# Reshaping a minibinder against an M67 family metallopeptidase

The surface we are looking at belongs to an M67 family metallopeptidase from an Alphaproteobacteria bacterium. It takes in a loop, the helix that follows it, and a neighboring acidic stretch. Our 70-residue binder covers it mainly with its fourth strand and its helix.

Target: MKPATVTLFASDRSQLSRFALATAPAECCGLLVGHQTEDTIEITAVHATENLSTDKLKGFEIDFRVRLQLEEQLATGPDRIVGLYHSHPNGNPRPSDRDLEEAAEQDFVWLILAVDGIGAVDLSAWWMSRSVNNTKSFSALPITIKR

Starting binder: MRDFRFDLRTAKGDPARVELRAEPVGYKARATFRAGGEERAILLAIPETDLTRDEAEERARELVAIFDRR

A model of the two together, with the target as the first chain:
Amino acid sequence: MKPATVTLFASDRSQLSRFALATAPAECCGLLVGHQTEDTIEITAVHATENLSTDKLKGFEIDFRVRLQLEEQLATGPDRIVGLYHSHPNGNPRPSDRDLEEAAEQDFVWLILAVDGIGAVDLSAWWMSRSVNNTKSFSALPITIKR
Amino acid sequence: MRDFRFDLRTAKGDPARVELRAEPVGYKARATFRAGGEERAILLAIPETDLTRDEAEERARELVAIFDRR
Repeated sequence: MKPATVTLFASDRSQLSRFALATAPAECCGLLVGHQTEDTIEITAVHATENLSTDKLKGFEIDFRVRLQLEEQLATGPDRIVGLYHSHPNGNPRPSDRDLEEAAEQDFVWLILAVDGIGAVDLSAWWMSRSVNNTKSFSALPITIKR
Repeated sequence: MRDFRFDLRTAKGDPARVELRAEPVGYKARATFRAGGEERAILLAIPETDLTRDEAEERARELVAIFDRR
């Protein structure tokens, strides 16, 4: 079920901006850890991963070893992997056609970090879901920055 | 390098399929799981080349185990 909003700590927002700037013009990527309380997904940690794509300027791929290690670390606690993030060094704040083609996990938060040409980073949040016709889509999520 | 496909079962016995598609530097691994008419999928990169069939099956079982956590 699509949440009404997603929350992110201000410190994590700042960290994600630094990751996106450090890797430009290549995309950075990683996993989002948190839980859902009613209609809010609360992101409690961001977990950076190396971008394994052979085309890092236009895409990202998540290392399965990092995914498995994180699943093991989270197995006994209240948090789970709730989504992923990646950067758009071209400045586009929306999911690309390639993002949609390669999206697999439904009911997943995507954070996109769009880097402009002067070093500002815009954050947007998206919900990846599948329609009754098996059509994948991204819909925008309101995002709340927590202190 | 070759592609792999495995038809496996989760710990609860539900059918799961894993496809490893060979790429120049590893595999693009897609795991799908069906239970009660609902399907879930995971797509991840395996940065290991030239897996034997036994090694590929081990990786496939590790991906399927992700479904058992939820």

Everything here is computed rather than measured: the structures are predictions, and each mutation's effect is inferred from the predicted interface. Mutations are always in the binder, and each variant is built on and compared with the running best.

## Glu62 to Met

Our calculations indicate that Glu62 to Met favors complex formation. On the binder's helix, the glutamate rests against target Leu68; methionine keeps that contact and also reaches target Phe64. A flexible, uncharged side chain plausibly suits these greasy neighbors better than a carboxylate does. We carry Met62 forward.

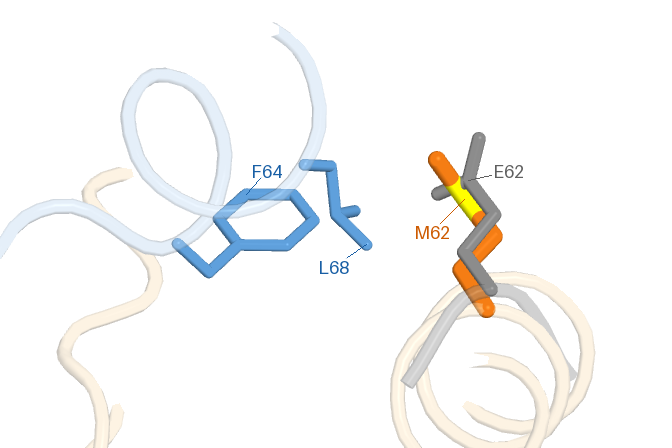
Glu62 to Met beside target Phe64 and Leu68, with the old side chain gray, the new one orange and target residues blue. In every panel, a dashed line is a polar contact in that particular model; the text follows the consensus of the predictions, so the two can differ.

## Val25 to Asn, Ile46 to Val, Ala65 to Ser

With Val25 to Asn, Ile46 to Val and Ala65 to Ser, predicted association is favored over the running best. In a binder loop, Asn25 settles against target Thr54, which valine only grazes. Val46, on the fourth strand, keeps isoleucine's contact with target Phe64, and helical Ser65 now brushes target Leu68. Binder Ala41 loses a backbone hydrogen bond to target Glu105. We cannot apportion the credit, and all three mutations stay.

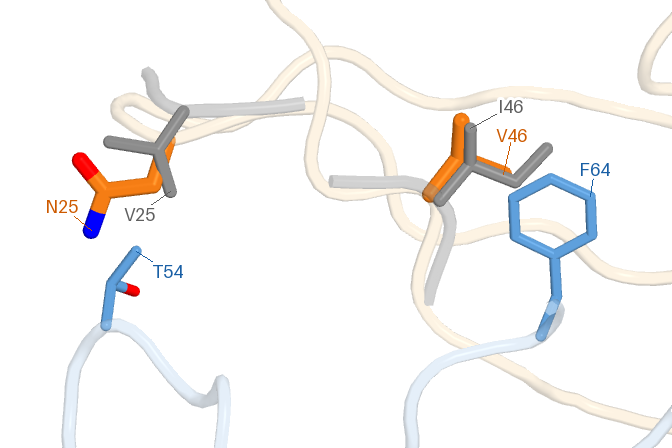
Val25 to Asn and Ile46 to Val, with target Thr54 and Phe64.

## Pro47 to Asn

We evaluate Pro47 to Asn for binding, and the computed call is neutral. Just past the fourth strand, proline lies against target Leu52, Asp63, Phe64 and Arg65; asparagine keeps only Leu52. Perhaps in compensation, binder Glu48 forms a salt bridge with target Arg65, and binder Ala41 regains its backbone bond. Proline stays.

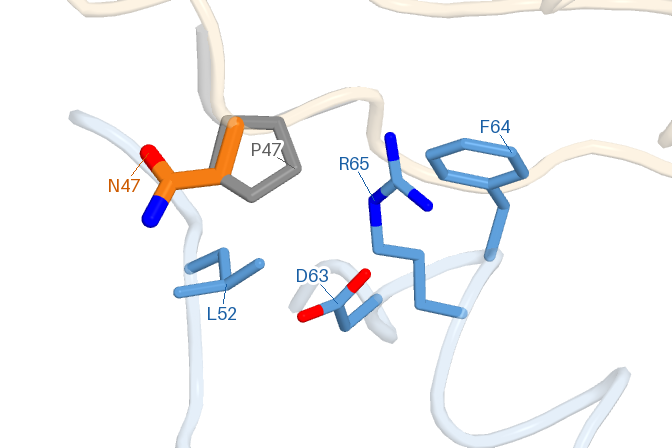
Pro47 to Asn, with target Leu52, Asp63, Phe64 and Arg65.

## Phe4 to Met

Following Phe4 to Met, the modelled complex is about equally stable. Neither side chain makes lasting contact with the target from the binder's first strand, so the running best stands.

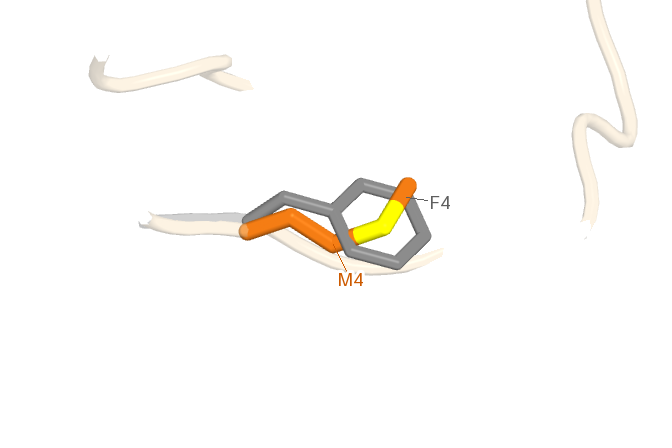
Phe4 to Met, with no target residue near enough to draw.

## Phe33 to Arg, Arg70 to Phe

Next come Phe33 to Arg and Arg70 to Phe, and predicted binding improves. Position 33, on the binder's third strand, stays clear of the target. The binder's last residue trades glancing contacts with target Leu74 and Gly77 for equally light ones with Arg67 and Glu105.

The benefit may be indirect: binder Arg40 now lies against target Gln106, hydrogen-bonds to its backbone, and forms a salt bridge with target Asp107. Both mutations are kept.

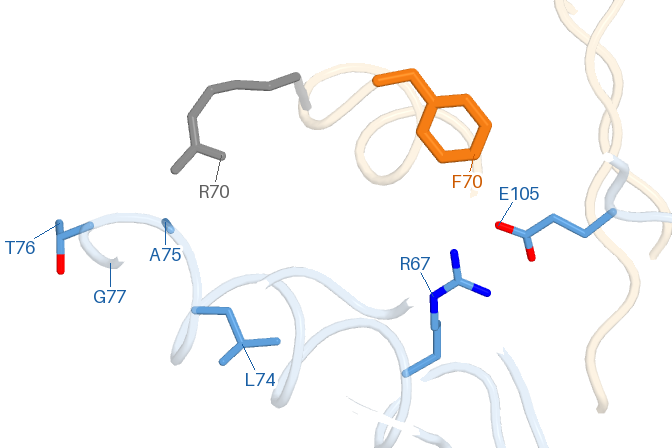
Arg70 to Phe, with target Arg67, Leu74, Ala75, Thr76, Gly77 and Glu105.

## Arg59 to Trp

Predicted binding after Arg59 to Trp is far worse than that of the running best. From the binder's helix, arginine leans on target Phe64, and tryptophan touches both Phe64 and Arg65. But binder Leu43 leaves target Glu102, and binder Pro47 leaves target Asp63. The rigid, bulky ring may nudge the neighboring strand out of place. We keep arginine.

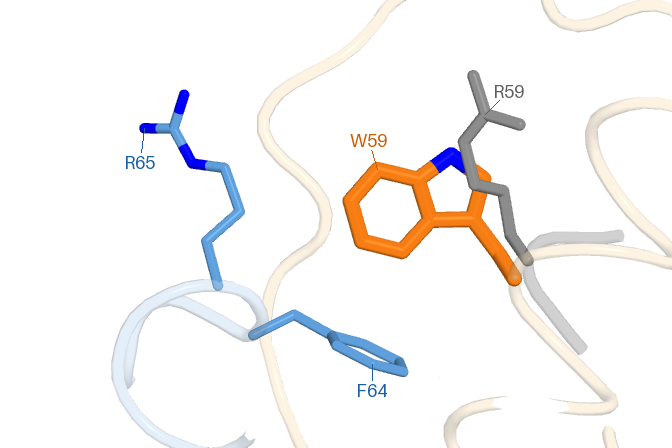
Arg59 to Trp, with target Phe64 and Arg65.

## Ile42 to Leu, Pro47 to Ala

The calculations indicate that Ile42 to Leu with Pro47 to Ala is roughly neutral toward complex formation. On the fourth strand, leucine meets target Glu105 just as isoleucine does. Ala47 gives up proline's broad contact and merely skims target Leu52, while binder Glu48 again pairs with target Arg65. Binder Arg69 loses its salt bridge to target Glu71. Proline looks replaceable, but we adopt neither mutation.

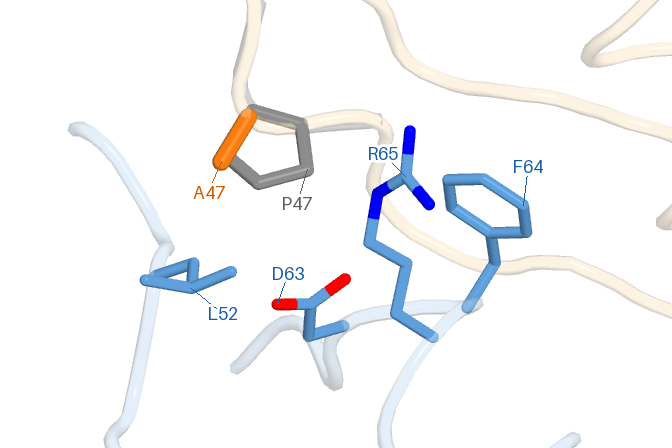
Pro47 to Ala, with target Leu52, Asp63, Phe64 and Arg65.

## Val46 to Thr

For the binder carrying Val46 to Thr, predicted association is strongly disfavored. Both side chains sit against target Phe64, and their shapes are nearly identical, but threonine swaps a methyl for a hydroxyl. Burying that polar group against a nonpolar ring is the likely cost. Binder Pro24 and Pro47 also slip off target Thr54 and Asp63, respectively. Valine stays.

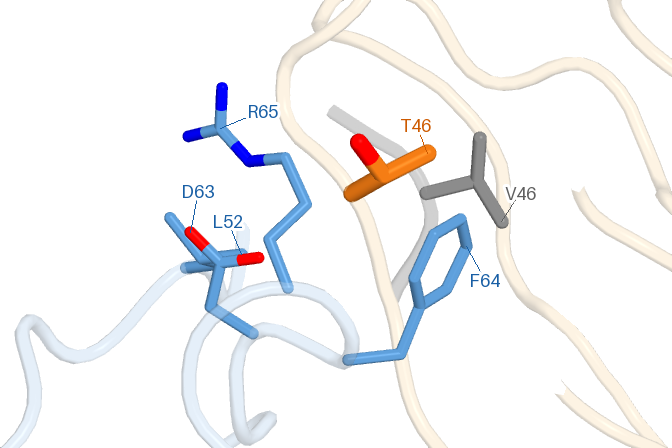
Val46 to Thr, with target Leu52, Asp63, Phe64 and Arg65.

## Asn25 to Val, Met62 to Glu, Phe70 to Arg

Asn25 to Val, Met62 to Glu and Phe70 to Arg restore three starting residues, and the computed call is unfavorable. Val25 loosens its contact with target Thr54, and Arg70 only brushes target Ala75. Glu62 this time touches both target Phe64 and Leu68, as methionine does, hinting that methionine's advantage lies in its chemistry more than its reach. The three effects cannot be separated, and we discard the variant.

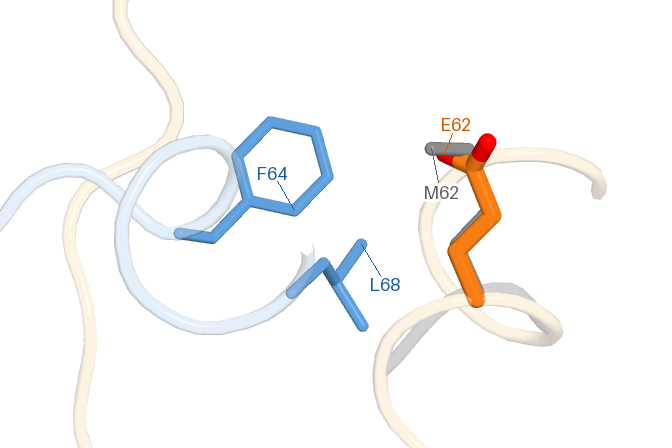
Met62 to Glu, with target Phe64 and Leu68.

## Ala45 to Glu, Val46 to Gly

Following Ala45 to Glu and Val46 to Gly, the modelled complex is far less stable, and the binder docks differently. Ala45 touches target Leu52 and makes backbone hydrogen bonds to target Ile62 and Phe64, much as strands pair in a sheet. Glu45 instead lands on target Pro93, Ser124 and Trp126, with Gly46 just reaching target Arg94.

Glycine removes a side chain from target Phe64 and is a poor strand former, while glutamate would bring negative charge near target Glu61. Either could undo the original fit, and neither is kept.

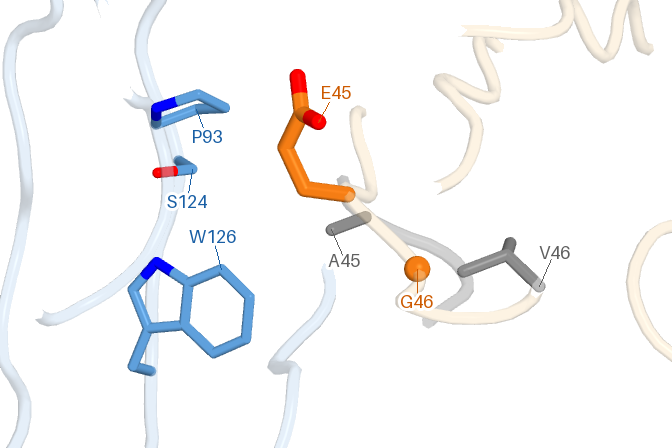
Ala45 to Glu and Val46 to Gly, with the old binder laid onto the new pose beside target Pro93, Ser124 and Trp126.

## Ala41 to Val, Ala45 to Thr, Leu63 to Phe

Now take Ala41 to Val, Ala45 to Thr and Leu63 to Phe: predicted binding deteriorates sharply. Val41 on the strand still meets target Ala104, and Phe63 on the helix still meets target Phe64. Thr45 gains a hydrogen bond to target Glu61, but loses target Leu52 and the backbone bond to target Ile62, which binder Leu44 also leaves. Three larger side chains may be crowding the strand pairing. We drop all three.

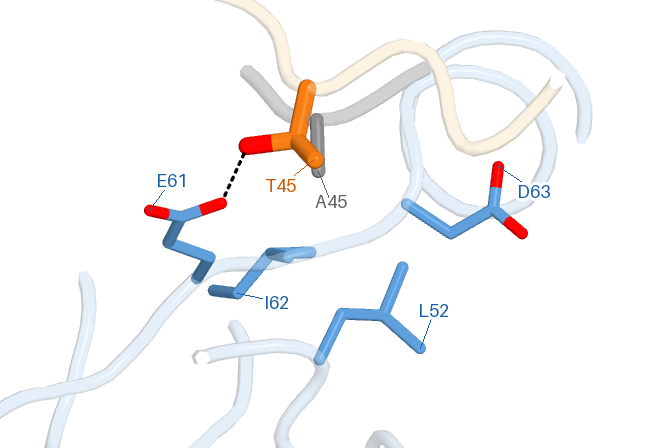
Ala45 to Thr, with target Leu52, Glu61, Ile62 and Asp63.

## Glu38 to Ile, Ala41 to Leu, Glu48 to Lys

Predicted binding after Glu38 to Ile, Ala41 to Leu and Glu48 to Lys is much worse, and no reliable docking arrangement emerges. Beforehand, binder Glu38 and Glu48 only graze target Gln106 and Phe64, while Ala41 fits against target Ala104. Leucine may be too large there, or lysine may repel target Arg65, but we have no trustworthy contacts to check. None is retained.

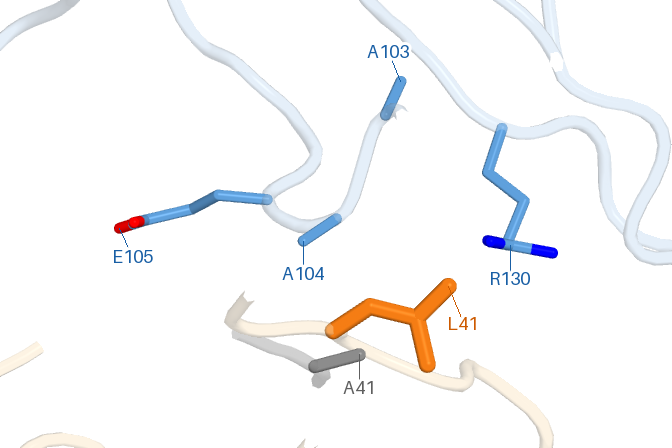
Ala41 to Leu, with target Ala103, Ala104, Glu105 and Arg130.

## Glu39 to Asp, Ala45 to Val, Pro47 to Leu

Our calculations indicate that Glu39 to Asp, Ala45 to Val and Pro47 to Leu together strongly disfavor complex formation. Binder position 39 stays at the fringe of target Gln106. Val45 keeps both backbone bonds and adds contact with target Glu61, while Leu47 holds only target Leu52.

Similar losses at position 47 are tolerated in earlier variants, so these contacts hardly explain the drop. Valine, like threonine, branches right beside the backbone, which might be awkward at position 45. The running best stands.

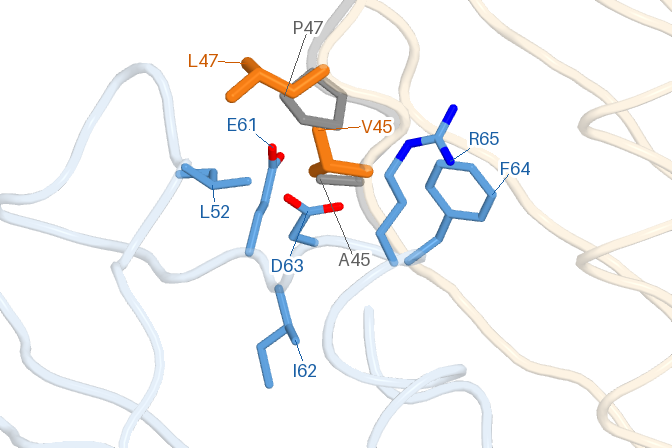
Ala45 to Val and Pro47 to Leu, with target Leu52, Glu61, Ile62, Asp63, Phe64 and Arg65.

## Ala45 to Arg

For the binder carrying Ala45 to Arg, predicted association is on par with the running best. Arginine preserves the backbone bonds and the contact with target Leu52, and adds a salt bridge to target Glu61. Losses elsewhere, including binder Arg69's bridge to target Glu71, may offset the gains. So a long side chain can fit here, perhaps because this one is slender near the backbone. Alanine stays.

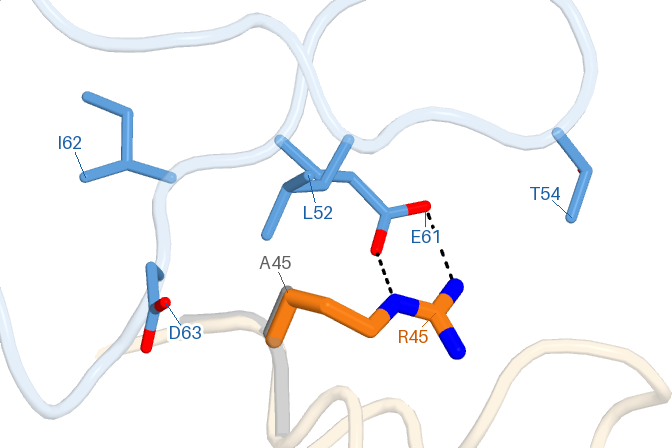
Ala45 to Arg, with target Leu52, Thr54, Glu61, Ile62 and Asp63.

## Glu23 to Asp, Asn25 to Tyr, Leu43 to His

We evaluate Glu23 to Asp, Asn25 to Tyr and Leu43 to His, and the computed call is neutral. In the binder loop, Asp23 touches target Thr54 and escapes glutamate's closeness to negatively charged target Glu61. Tyr25 spreads beyond target Thr54 onto Leu52 and Ser53. On the strand, His43 keeps leucine's contact with target Glu102 and hydrogen-bonds to its backbone and to target Glu61. The added contacts bring no clear gain, possibly because these polar groups are equally content in water. We keep the running best.

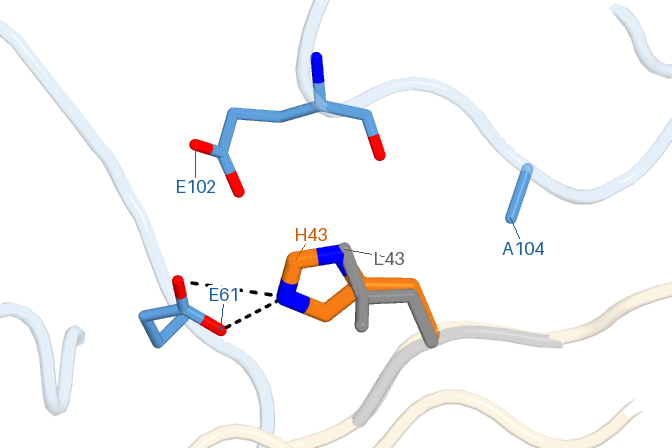
Leu43 to His, with target Glu61, Glu102 and Ala104.

## Glu39 to Met, Met62 to Tyr

Following Glu39 to Met and Met62 to Tyr, the modelled complex is less stable. Binder position 39 still only skims target Gln106, and Tyr62 meets target Phe64 and Leu68 just as methionine does. The contacts leave this unexplained, although a rigid ring may fit less comfortably. Neither mutation is kept.

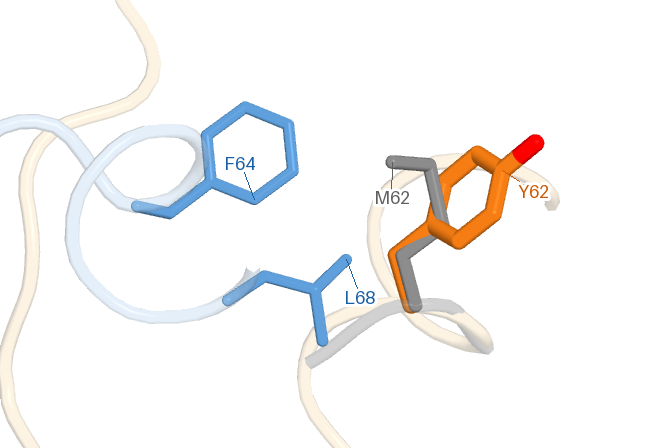
Met62 to Tyr, with target Phe64 and Leu68.

## What this target wants from a binder

The best design overall carries Val25 to Asn, Phe33 to Arg, Ile46 to Val, Glu62 to Met, Ala65 to Ser and Arg70 to Phe. It is predicted to bind far better than the start, with a confidently modelled interface.

Final binder: MRDFRFDLRTAKGDPARVELRAEPNGYKARATRRAGGEERAILLAVPETDLTRDEAEERARMLVSIFDRF

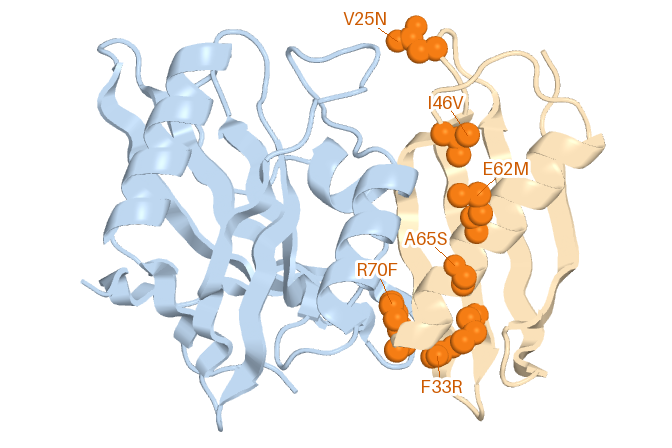
The whole final complex, with the target pale blue, the binder pale orange, and side chains that differ from the start as orange spheres.

The predictions favor a binder strand that pairs, through position 45, with the backbone of target Ile62 and Phe64. Alanine or arginine works at 45, whereas variants containing threonine, valine or glutamate there fare badly, always alongside other mutations. Variants enlarging binder Ala41 fare badly too, with the same caveat.

They also favor nonpolar cover for target Phe64, supplied by binder Leu44, Val46, Met62 and Leu63, with Met62 and Ile66 covering target Leu68. The clearest things to avoid are threonine at binder position 46 and tryptophan in place of binder Arg59.

Around this core, the favored design sets binder Lys28 against target Glu61 and Glu102, binder Arg40 against target Asp107, and binder Arg69 against target Glu71, though no variant tests these residues directly. Binder positions 23, 25, 42, 43 and 47 tolerate some substitution. Here the predictions reward well-matched chemistry around target Phe64 more than they reward extra contacts.